The binder covers a patch of the Dyadobacter Host factor-I protein where a short helical stretch lies beside a pair of strands and their connecting turn. The patch mixes hydrophobic side chains with polar and charged ones.

Target sequence: MSKRLIRVQPDELLSNQHILKKQPLNVVLSNGNTIFGRLMAIDAVRLVLKDTRDHQHQIALSDLYEVVYDDDRGVVPPSRHASL

Starting antibody Fv: VH: EVQLVESGAEVKKPGASVKVSCKASGYTFTDHAMHWVRQAPGQRLEWMGWINPENGNTKYSQKFQDRVTITRDTSASTAYMELSSLRSEDTAIYYCARDPDFDPDSDDQFIIYALAYWGQGTLVTVSS VL: QSALTQPASVSGSPGQSITISCTGTSSFNFSNYTVSWFQQHPGKAPKLMLYDDSKRPSGVSSRFSGSKSGNTASLTISGLQAEDEADYYCSSAPSPNRYVFGGGTKLTVL

The two are predicted to dock like this:
């Protein structure tokens, strides 16, 4: 099965909500830091991520550079790449 | 307890503008987006837009983007919706609304724009 | 002209179960989006009944349940009661600048 990283811009997080729920995410901040965990909530102000130690992180969407996840479905969908 | 209290009913002439306020209490105002939704008599709910009260950023429905302006005053914990160039079809009840709280103890909570808290609604009547 | 289609009305008798459907149009596939459901009594603001397809907020009766399969979401009310008579709306938010409500369903309890 081929492995593919999908990059999601802040304005595109809602495009495939159930996919974002199904796997862990790398949340990349504008300051360069990355937080890895499962997505628990998104609203217009922030997202909530639970990391591998079960710590919760509330991340302001204004601090978000991008979200990255691994698409392990083994098939490359025709319309995979999110856009603004 | 979370409360959203809107300003009183308005009567306007076509071509005027209206500004509805929504005063929030019982939570930290800048922690949650405020949405605006309207409902004409006997019609469906229509989403108009939201504001992030922390920074003032907004997103608008394509239908309303040319006529709606959503603002806030963080010191008053109040959001505002202004609709310009009013027409008779803008006669509606205008609501403010907010997502539910996140339950940190939930193992299976996933909240996206659920709109759990609503203002009482503001009737705006546009007539000549 | 909603992207989500609901029947205009449904009816049932006290004690029965009823189901209200919410289907995306041919140009709106919402199978990957979360669905919320709202109850609205006349003259009142909407009340959130379900979110994330099937989750109940605190204080909502377990008589209300939800599901989504493909491009159709369903709200089921079991043990129908007179106070369930209201308008019901589904909703989905596919992007930050698009939040869609269905056309609404009037539930009558006979």
């Amino acid at each position: 099965m081929s492995k593919r990283l999908i990059r999601v811009q802040p304005d595109e997080l809602l495009s495939n909500q159930h996919i974002l729920k199904k796997q862990p995410l790398n949340v990349v901040l504008s300051n360069g830091n990355t937080i890895f965990g499962r997505l628990m909530a998104i609203d217009a102000v922030r997202l909530v991520l639970k990391d591998t130690r079960d710590h919760q992180h509330q991340i302001a969407l204004s601090d978000l550079y991008e979200v990255v996840y691994d698409d392990d479905r083994g098939v490359v969908p025709p319309s995979r790449h999110a856009s603004l | 307890e979370v409360q959203l209290v809107e300003s009183g009913a308005e009567v306007k002439k076509p071509g005027a503008s209206v500004k509805v306020s929504c005063k929030a209490s019982g939570y930290t105002f800048t922690d949650h987006a405020m949405h605006w939704v309207r409902q004409a008599p006997g019609q469906r709910l229509e989403w108009m837009g939201w504001i992030n009260p922390e920074n003032g950023n907004t997103k608008y429905s394509q239908k309303f983007q040319d006529r709606v302006t959503i603002t806030r005053d963080t010191s008053a914990s109040t959001a505002y919706m202004e609709l310009s160039s009013l027409r008779s079809e803008d006669t509606a009840i205008y609501y403010c609304a907010r997502d539910p709280d996140f339950d940190p103890d939930s193992d299976d909570q996933f909240i996206i724009y659920a709109l759990a808290y609503w203002g009482q609604g503001t009737l705006v009547t546009v007539s000549s | 002209q909603s992207a989500l289609t609901q029947p205009a009305s449904v009816s049932g008798s006290p004690g029965q179960s009823i189901t209200i459907s919410c289907t995306g149009t041919s140009s709106f596939n919402f199978s990957n989006y979360t669905v919320s459901w709202f109850q609205q009594h006349p003259g009142k603001a909407p009340k959130l009944m379900l979110y994330d397809d099937s989750k109940r907020p605190s204080g909502v009766s377990s008589r209300f349940s939800g599901s989504k399969s493909g491009n159709t979401a369903s709200l089921t009310i079991s043990g129908l009661q007179a106070e369930d008579e209201a308008d019901y709306y589904c909703s989905s938010a596919p992007s930050p600048n698009r939040y869609v409500f269905g056309g609404g369903t009037k539930l009558t309890v006979l």

Structures and outcomes here are all model predictions, and experiments might show different effects on binding. HC and LC mark the antibody's heavy and light chains, each numbered sequentially; residues without either label belong to the target. Each variant is built on and compared with the incumbent, the best design so far, which at first is the starting Fv.

## Variant 1

Q: HC A33 and HC W50 pack on A44, and HC F110 on Q17, K21, L39 and M40. What follows from HC replacements A to F at position 33, W to M at position 50 and F to N at position 110?

A: Predicted binding is greatly reduced, and the model finds no reliable pose. Three packing residues change together, so none can be singled out.

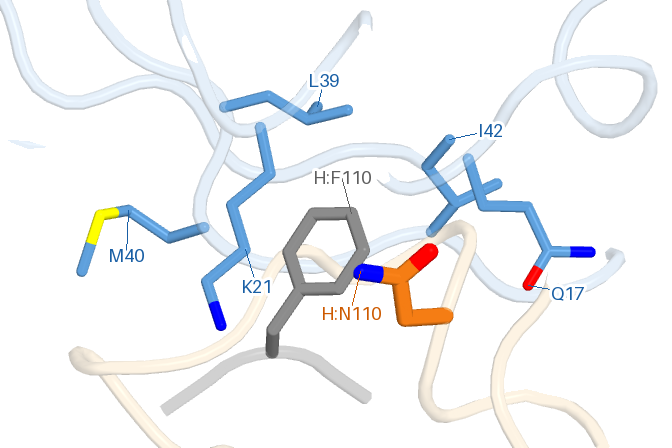
HC F to N at position 110, overlaid on the incumbent's pose near Q17, K21, L39 and M40, with the old side chain gray, the new one orange and target residues blue. In every panel, a dashed line is a polar contact in that particular model; the text counts only contacts that most of the models share.

## Variant 2

Q: HC H32 grazes D43, V45 and R46. How does H to E at position 32 fare?

A: It is strongly disfavored by the calculation, and its placement is uncertain. The new carboxylate may be repelled by D43, despite the nearby R46.

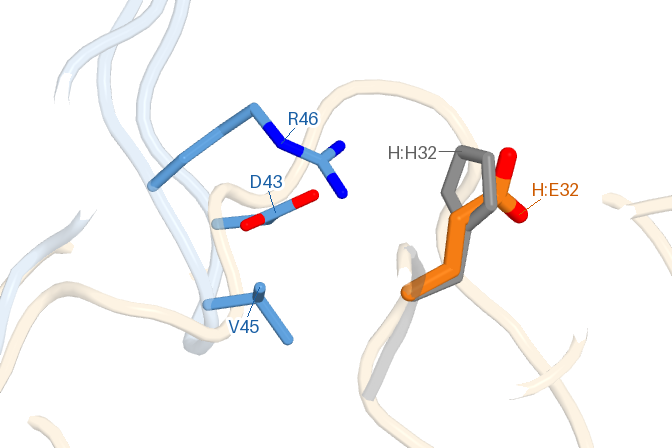
HC H to E at position 32, overlaid on the incumbent's pose beside D43, V45 and R46.

## Variant 3

Q: HC N55 brushes S62, HC F102 packs on M40, A41, V48 and Q56, and HC Y113 on L14 and D43. What about N to I at position 55, F to Y at position 102 and Y to D at position 113?

A: The variant is far inferior by the score and has no dependable pose. A hydroxyl among hydrophobic residues or an acid beside D43 could be costly, but neither is tested alone.

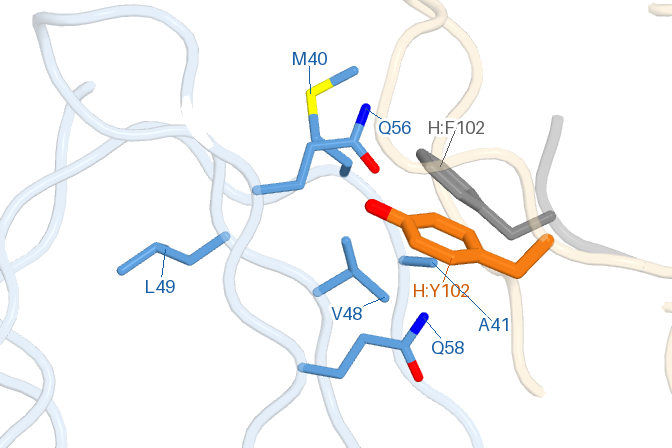
HC F to Y at position 102, overlaid on the incumbent's pose near M40, A41, V48 and Q56.

## Variant 4

Q: HC F110 rests on Q17, K21, L39 and M40, LC N32 forms backbone hydrogen bonds with Q17 and H18, and LC P96 touches D11. What comes of HC F to H at position 110, LC N to Y at position 32 and LC P to S at position 96?

A: The set is predicted to be highly deleterious. With no trustworthy pose, contacts cannot show which replacement is responsible.

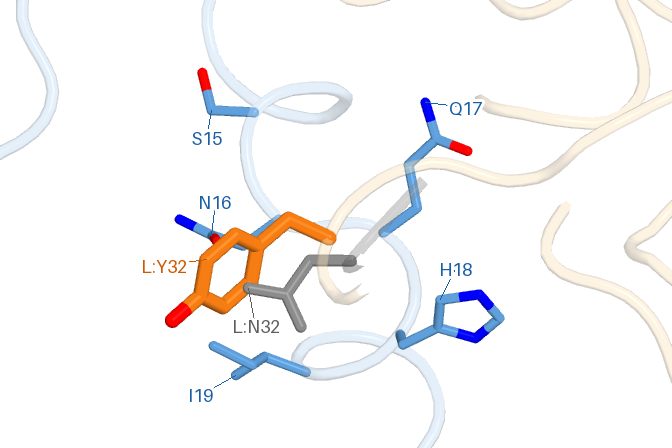
LC N to Y at position 32, overlaid on the incumbent's pose near N16, Q17 and H18.

## Variant 5

Q: In CDR-H3, the backbone of HC P104 hydrogen-bonds to Q56, HC Q109 skims M40, and HC L115 has no lasting target contact. What is the effect of P to L at position 104, Q to P at position 109 and L to F at position 115?

A: Predicted binding is improved, and this variant becomes the incumbent. HC L104 keeps the hydrogen bond and packs on V48 and Q56, HC P109 packs on K21 and M40, and HC F115 makes no steady contact. Added packing or a reshaped loop may help, but the credit belongs to the set.

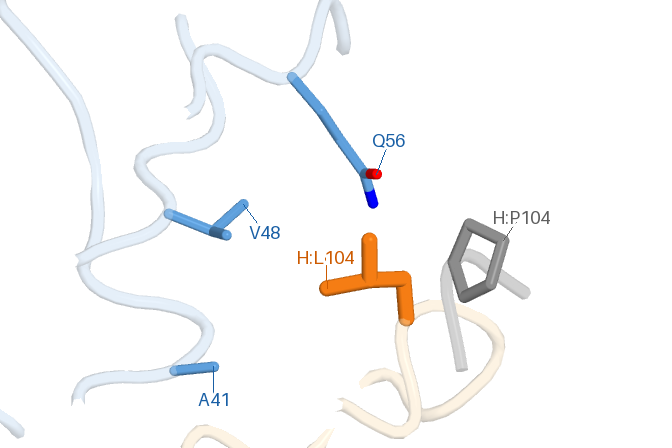
HC P to L at position 104, with A41, V48 and Q56.

## Variant 6

Q: HC E54 has no stable target contact, LC N32 now only grazes Q17 and H18, and LC T34 packs on and hydrogen-bonds to Q17. What happens with HC E to G at position 54, LC N to Y at position 32 and LC T to D at position 34?

A: They are predicted to destabilize the complex severely. HC G54 remains out of contact, LC Y32 meets P78 in the target's tail, and LC D34 forms a salt bridge with K21. That bridge may be a poor trade for the bonds to Q17.

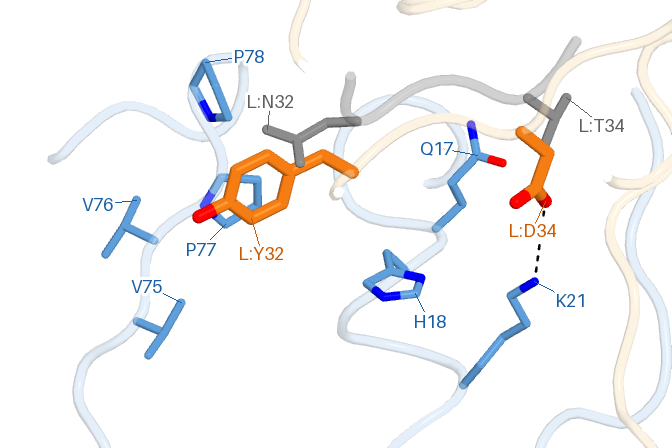
LC N to Y at position 32 and T to D at position 34, with Q17, H18, K21 and P78.

## Variant 7

Q: HC F110 now pairs its backbone with those of M40 and I42 and packs on M40 and A41. How does F to Q at position 110 compare?

A: It is superior by the score and joins the incumbent. HC Q110 retains the backbone bonds and the A41 contact but no longer packs on M40. The position seems to work through its main chain, although the contacts do not explain the gain.

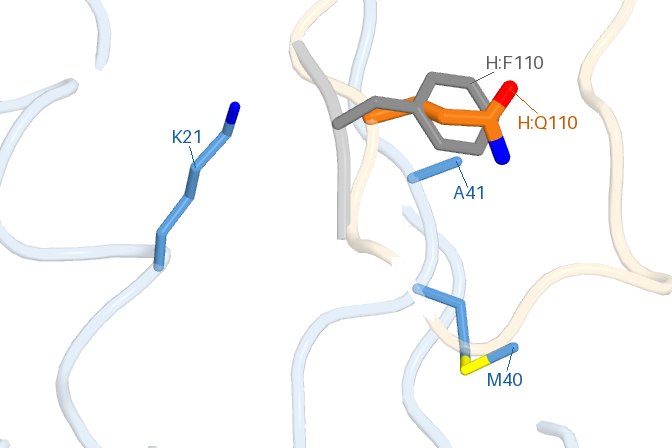
HC F to Q at position 110, with K21, M40 and A41.

## Variant 8

Q: LC N32, in CDR-L1, packs on H18. What does N to Y at position 32 do by itself?

A: Predicted binding is sharply reduced. The tyrosine makes no steady target contact, and neighboring LC Y33 loses S15. The ring is probably too bulky beside the helix, which may also have contributed in variants 4 and 6.

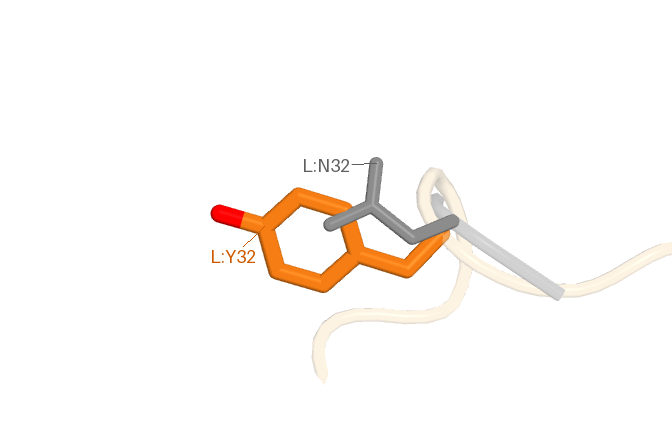
LC N to Y at position 32, with the incumbent overlaid on the new pose and no target residue near enough to draw.

## Variant 9

Q: HC I111 sits against Q17, K21 and I42, between helix and strand. What results from I to F at position 111?

A: The replacement is disfavored by the calculation. The ring keeps those contacts and reaches L39, but Q17 loses its packing with LC Y33 and a hydrogen bond from LC T34. The extra bulk appears to disturb the light chain's hold.

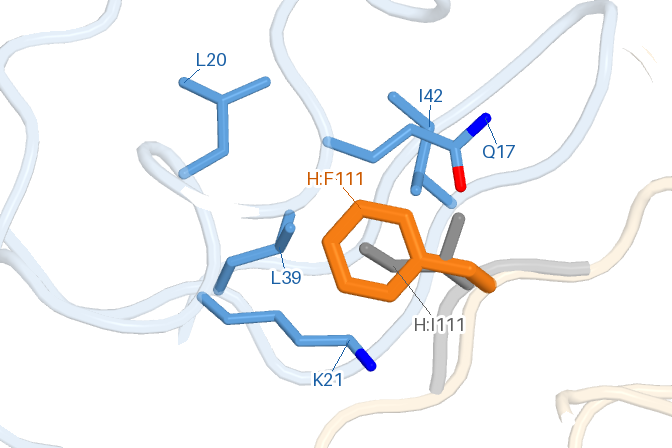
HC I to F at position 111, with Q17, K21, L39 and I42.

## Variant 10

Q: With HC I111 still against Q17, K21 and I42, how does I to Y at position 111 perform?

A: It is far inferior by the score. Tyrosine keeps that packing and hydrogen-bonds to the Q17 backbone, yet LC Y33 again loses Q17, and HC P109 loses K21. Both aromatic results suggest a site with little spare room.

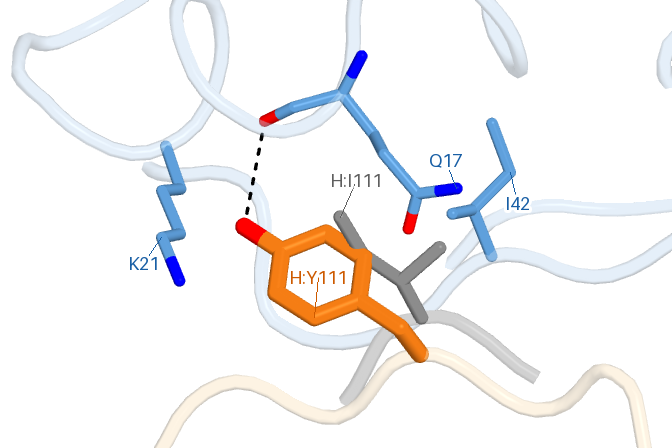
HC I to Y at position 111, with Q17, K21 and I42.

## Variant 11

Q: HC N52, in CDR-H2, packs on V45. What is predicted for N to V at position 52?

A: It is predicted to be deleterious. Valine still touches V45, but HC W50 no longer does, and LC Y33 loses S15. The branched, nonpolar side chain may unsettle the neighboring packing.

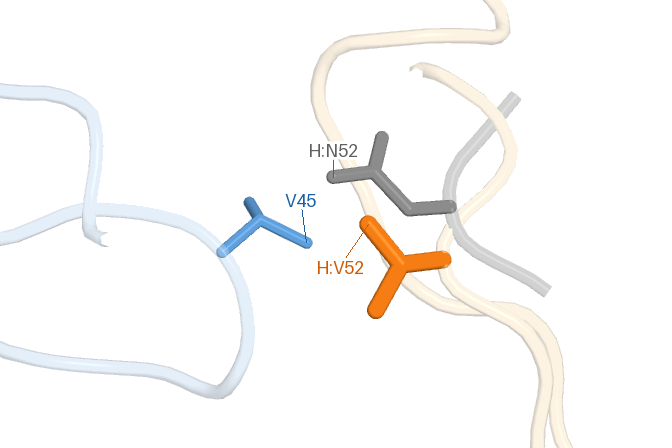
HC N to V at position 52, with V45.

## Variant 12

Q: HC L104 packs on V48, and its backbone bonds to Q56. What does L to K at position 104 bring?

A: Predicted binding is essentially unchanged, so the incumbent keeps leucine. Lysine only brushes Q56, while HC P109 gains M40 and HC Y113 gains I42. Leucine's contacts therefore look dispensable, perhaps because others compensate.

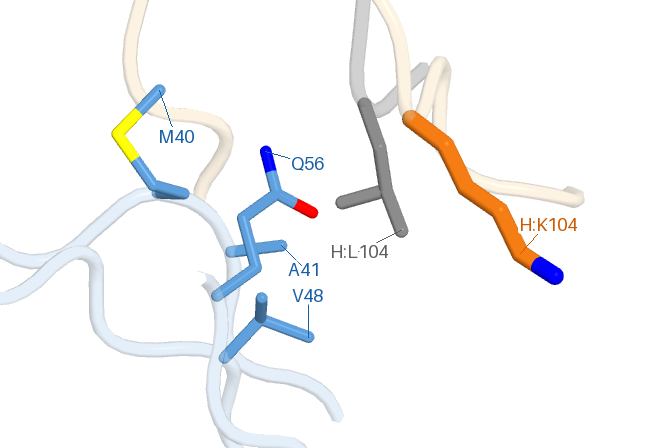
HC L to K at position 104, with M40, V48 and Q56.

## Variant 13

Q: LC N32 lies against H18. How does N to S at position 32 fare?

A: The replacement is predicted to be neutral and is not adopted. Serine packs on H18 too, suggesting that a small polar residue suffices where tyrosine does not fit.

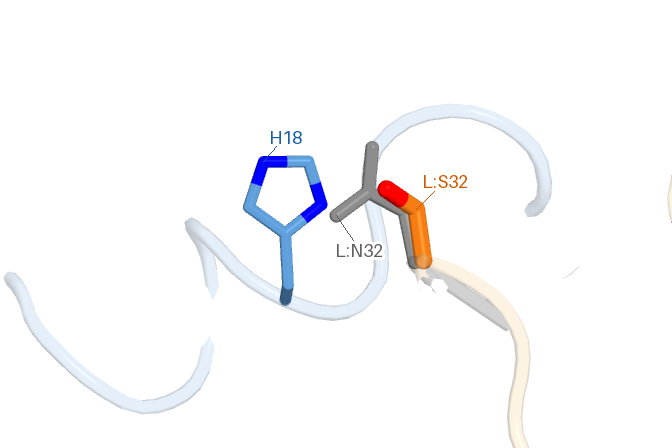
LC N to S at position 32, with H18.

## Variant 14

Q: HC N52 touches V45, HC I111 touches Q17, K21 and I42, and the LC A93 backbone bonds to Q17. What follows from HC N to T at position 52, HC I to K at position 111 and LC A to N at position 93?

A: The combination is heavily disfavored by the calculation and yields no convincing pose. Lysine in a hydrophobic site beside K21 is a plausible cause, but it is not isolated.

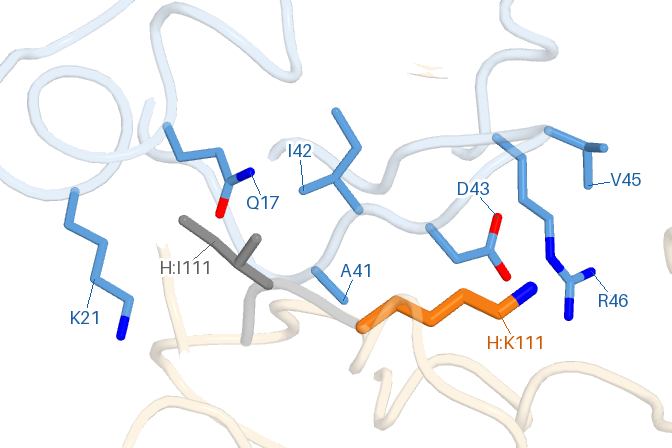
HC I to K at position 111, overlaid on the incumbent's pose near Q17, K21 and I42.

## Variant 15

Q: LC T34 hydrogen-bonds to Q17 through both backbone and side chain. What does T to D at position 34 do alone?

A: It is predicted to destabilize the complex. Aspartate makes only glancing contact with Q17, and the lost hydrogen bonds probably account for the cost.

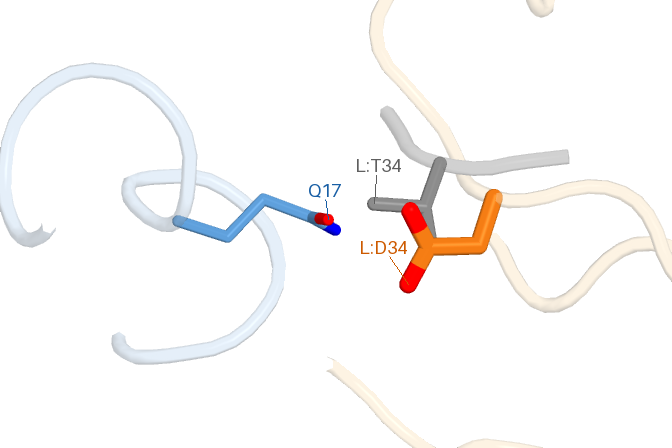
LC T to D at position 34, with Q17.

## Variant 16

Q: LC S95, in CDR-L3, lightly touches L14. What is the effect of S to M at position 95?

A: Predicted binding is greatly reduced, with no well-defined pose. The longer side chain may crowd the helix, though no contacts are available to confirm this.

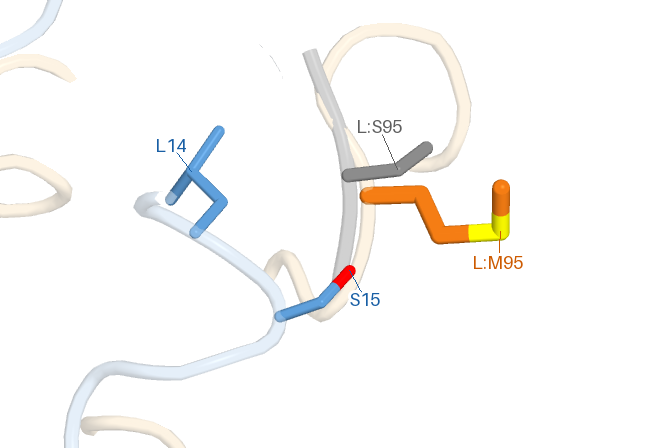
LC S to M at position 95, overlaid on the incumbent's pose near L14 and S15.

## Variant 17

Q: HC N52 rests on V45. How does N to D at position 52 compare?

A: It is predicted to be beneficial and enters the incumbent. Aspartate keeps the V45 contact, the HC D31 backbone bonds to R46, and HC P109 regains M40. Unlike valine, it preserves asparagine's shape and polarity, but no salt bridge appears, and the reason for the gain is unclear.

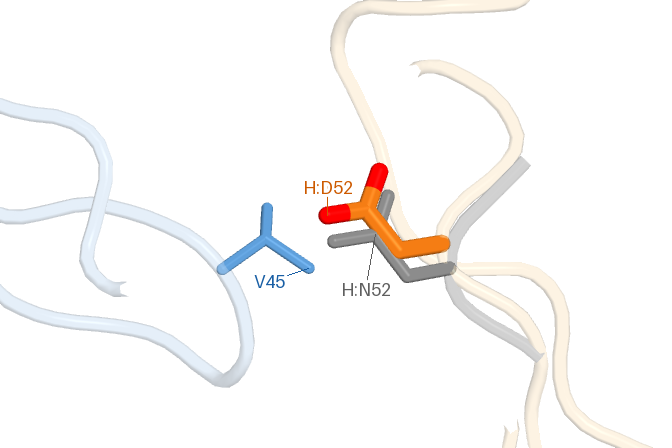
HC N to D at position 52, with V45.

## Variant 18

Q: The backbone of HC D31 hydrogen-bonds to R46. What comes of D to S at position 31?

A: Predicted binding is about unchanged, and aspartate stays. Serine makes the same backbone bond, so the negative charge appears unnecessary.

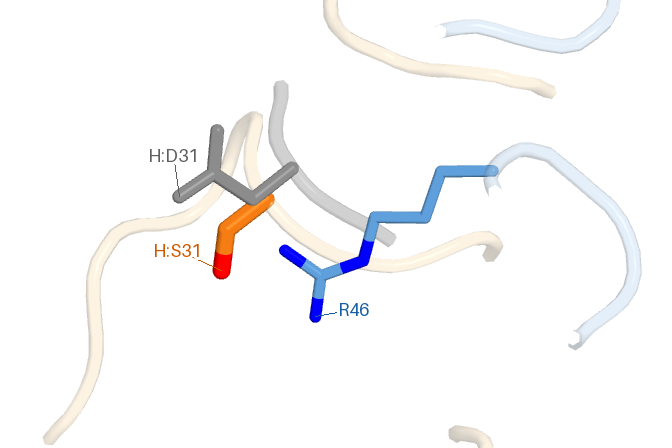
HC D to S at position 31, with R46.

## What the target wants

The best design is variant 17, which carries HC D52, L104, P109, Q110 and F115 with the original light chain. It is far superior to the start by the score, and its interface is predicted with confidence.

Final sequence: VH: EVQLVESGAEVKKPGASVKVSCKASGYTFTDHAMHWVRQAPGQRLEWMGWIDPENGNTKYSQKFQDRVTITRDTSASTAYMELSSLRSEDTAIYYCARDPDFDLDSDDPQIIYAFAYWGQGTLVTVSS VL: QSALTQPASVSGSPGQSITISCTGTSSFNFSNYTVSWFQQHPGKAPKLMLYDDSKRPSGVSSRFSGSKSGNTASLTISGLQAEDEADYYCSSAPSPNRYVFGGGTKLTVL

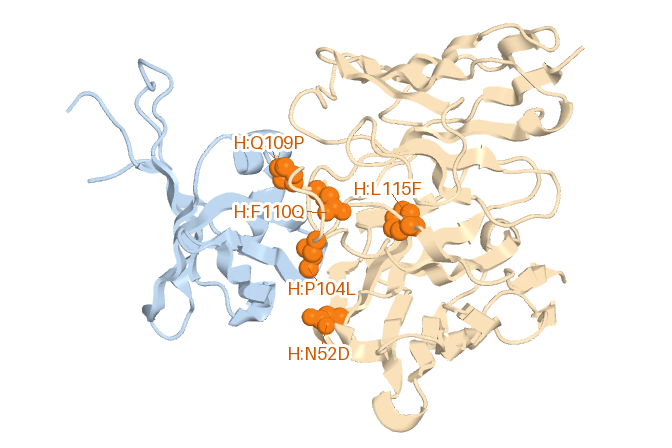
The final complex, with the target pale blue, the binder pale orange and side chains that differ from the start as orange spheres.

The predictions favor a CDR-H3 that pairs its backbone with the target strand at M40 and I42, through HC Q110 and I112. Glutamine is preferred to phenylalanine at HC 110, while HC 111 favors isoleucine over aromatic rings. HC F102 packs around A41, I42 and V48, and HC Y113 on L14, Q17 and D43, though neither is varied alone. At the turn, HC W50 covers A44 and V45, and HC 52 favors aspartate over asparagine, with valine behind both.

On the helix, the calculations favor keeping Q17 held by LC Y33, T34 and A93, with a small polar residue at LC 32. HC 31 tolerates serine and HC 104 tolerates lysine. The replacements to avoid are bulky residues at LC 32, LC 95 and HC 111, acids at HC 32 and LC 34, and those that add a contact at the expense of the bonds to Q17.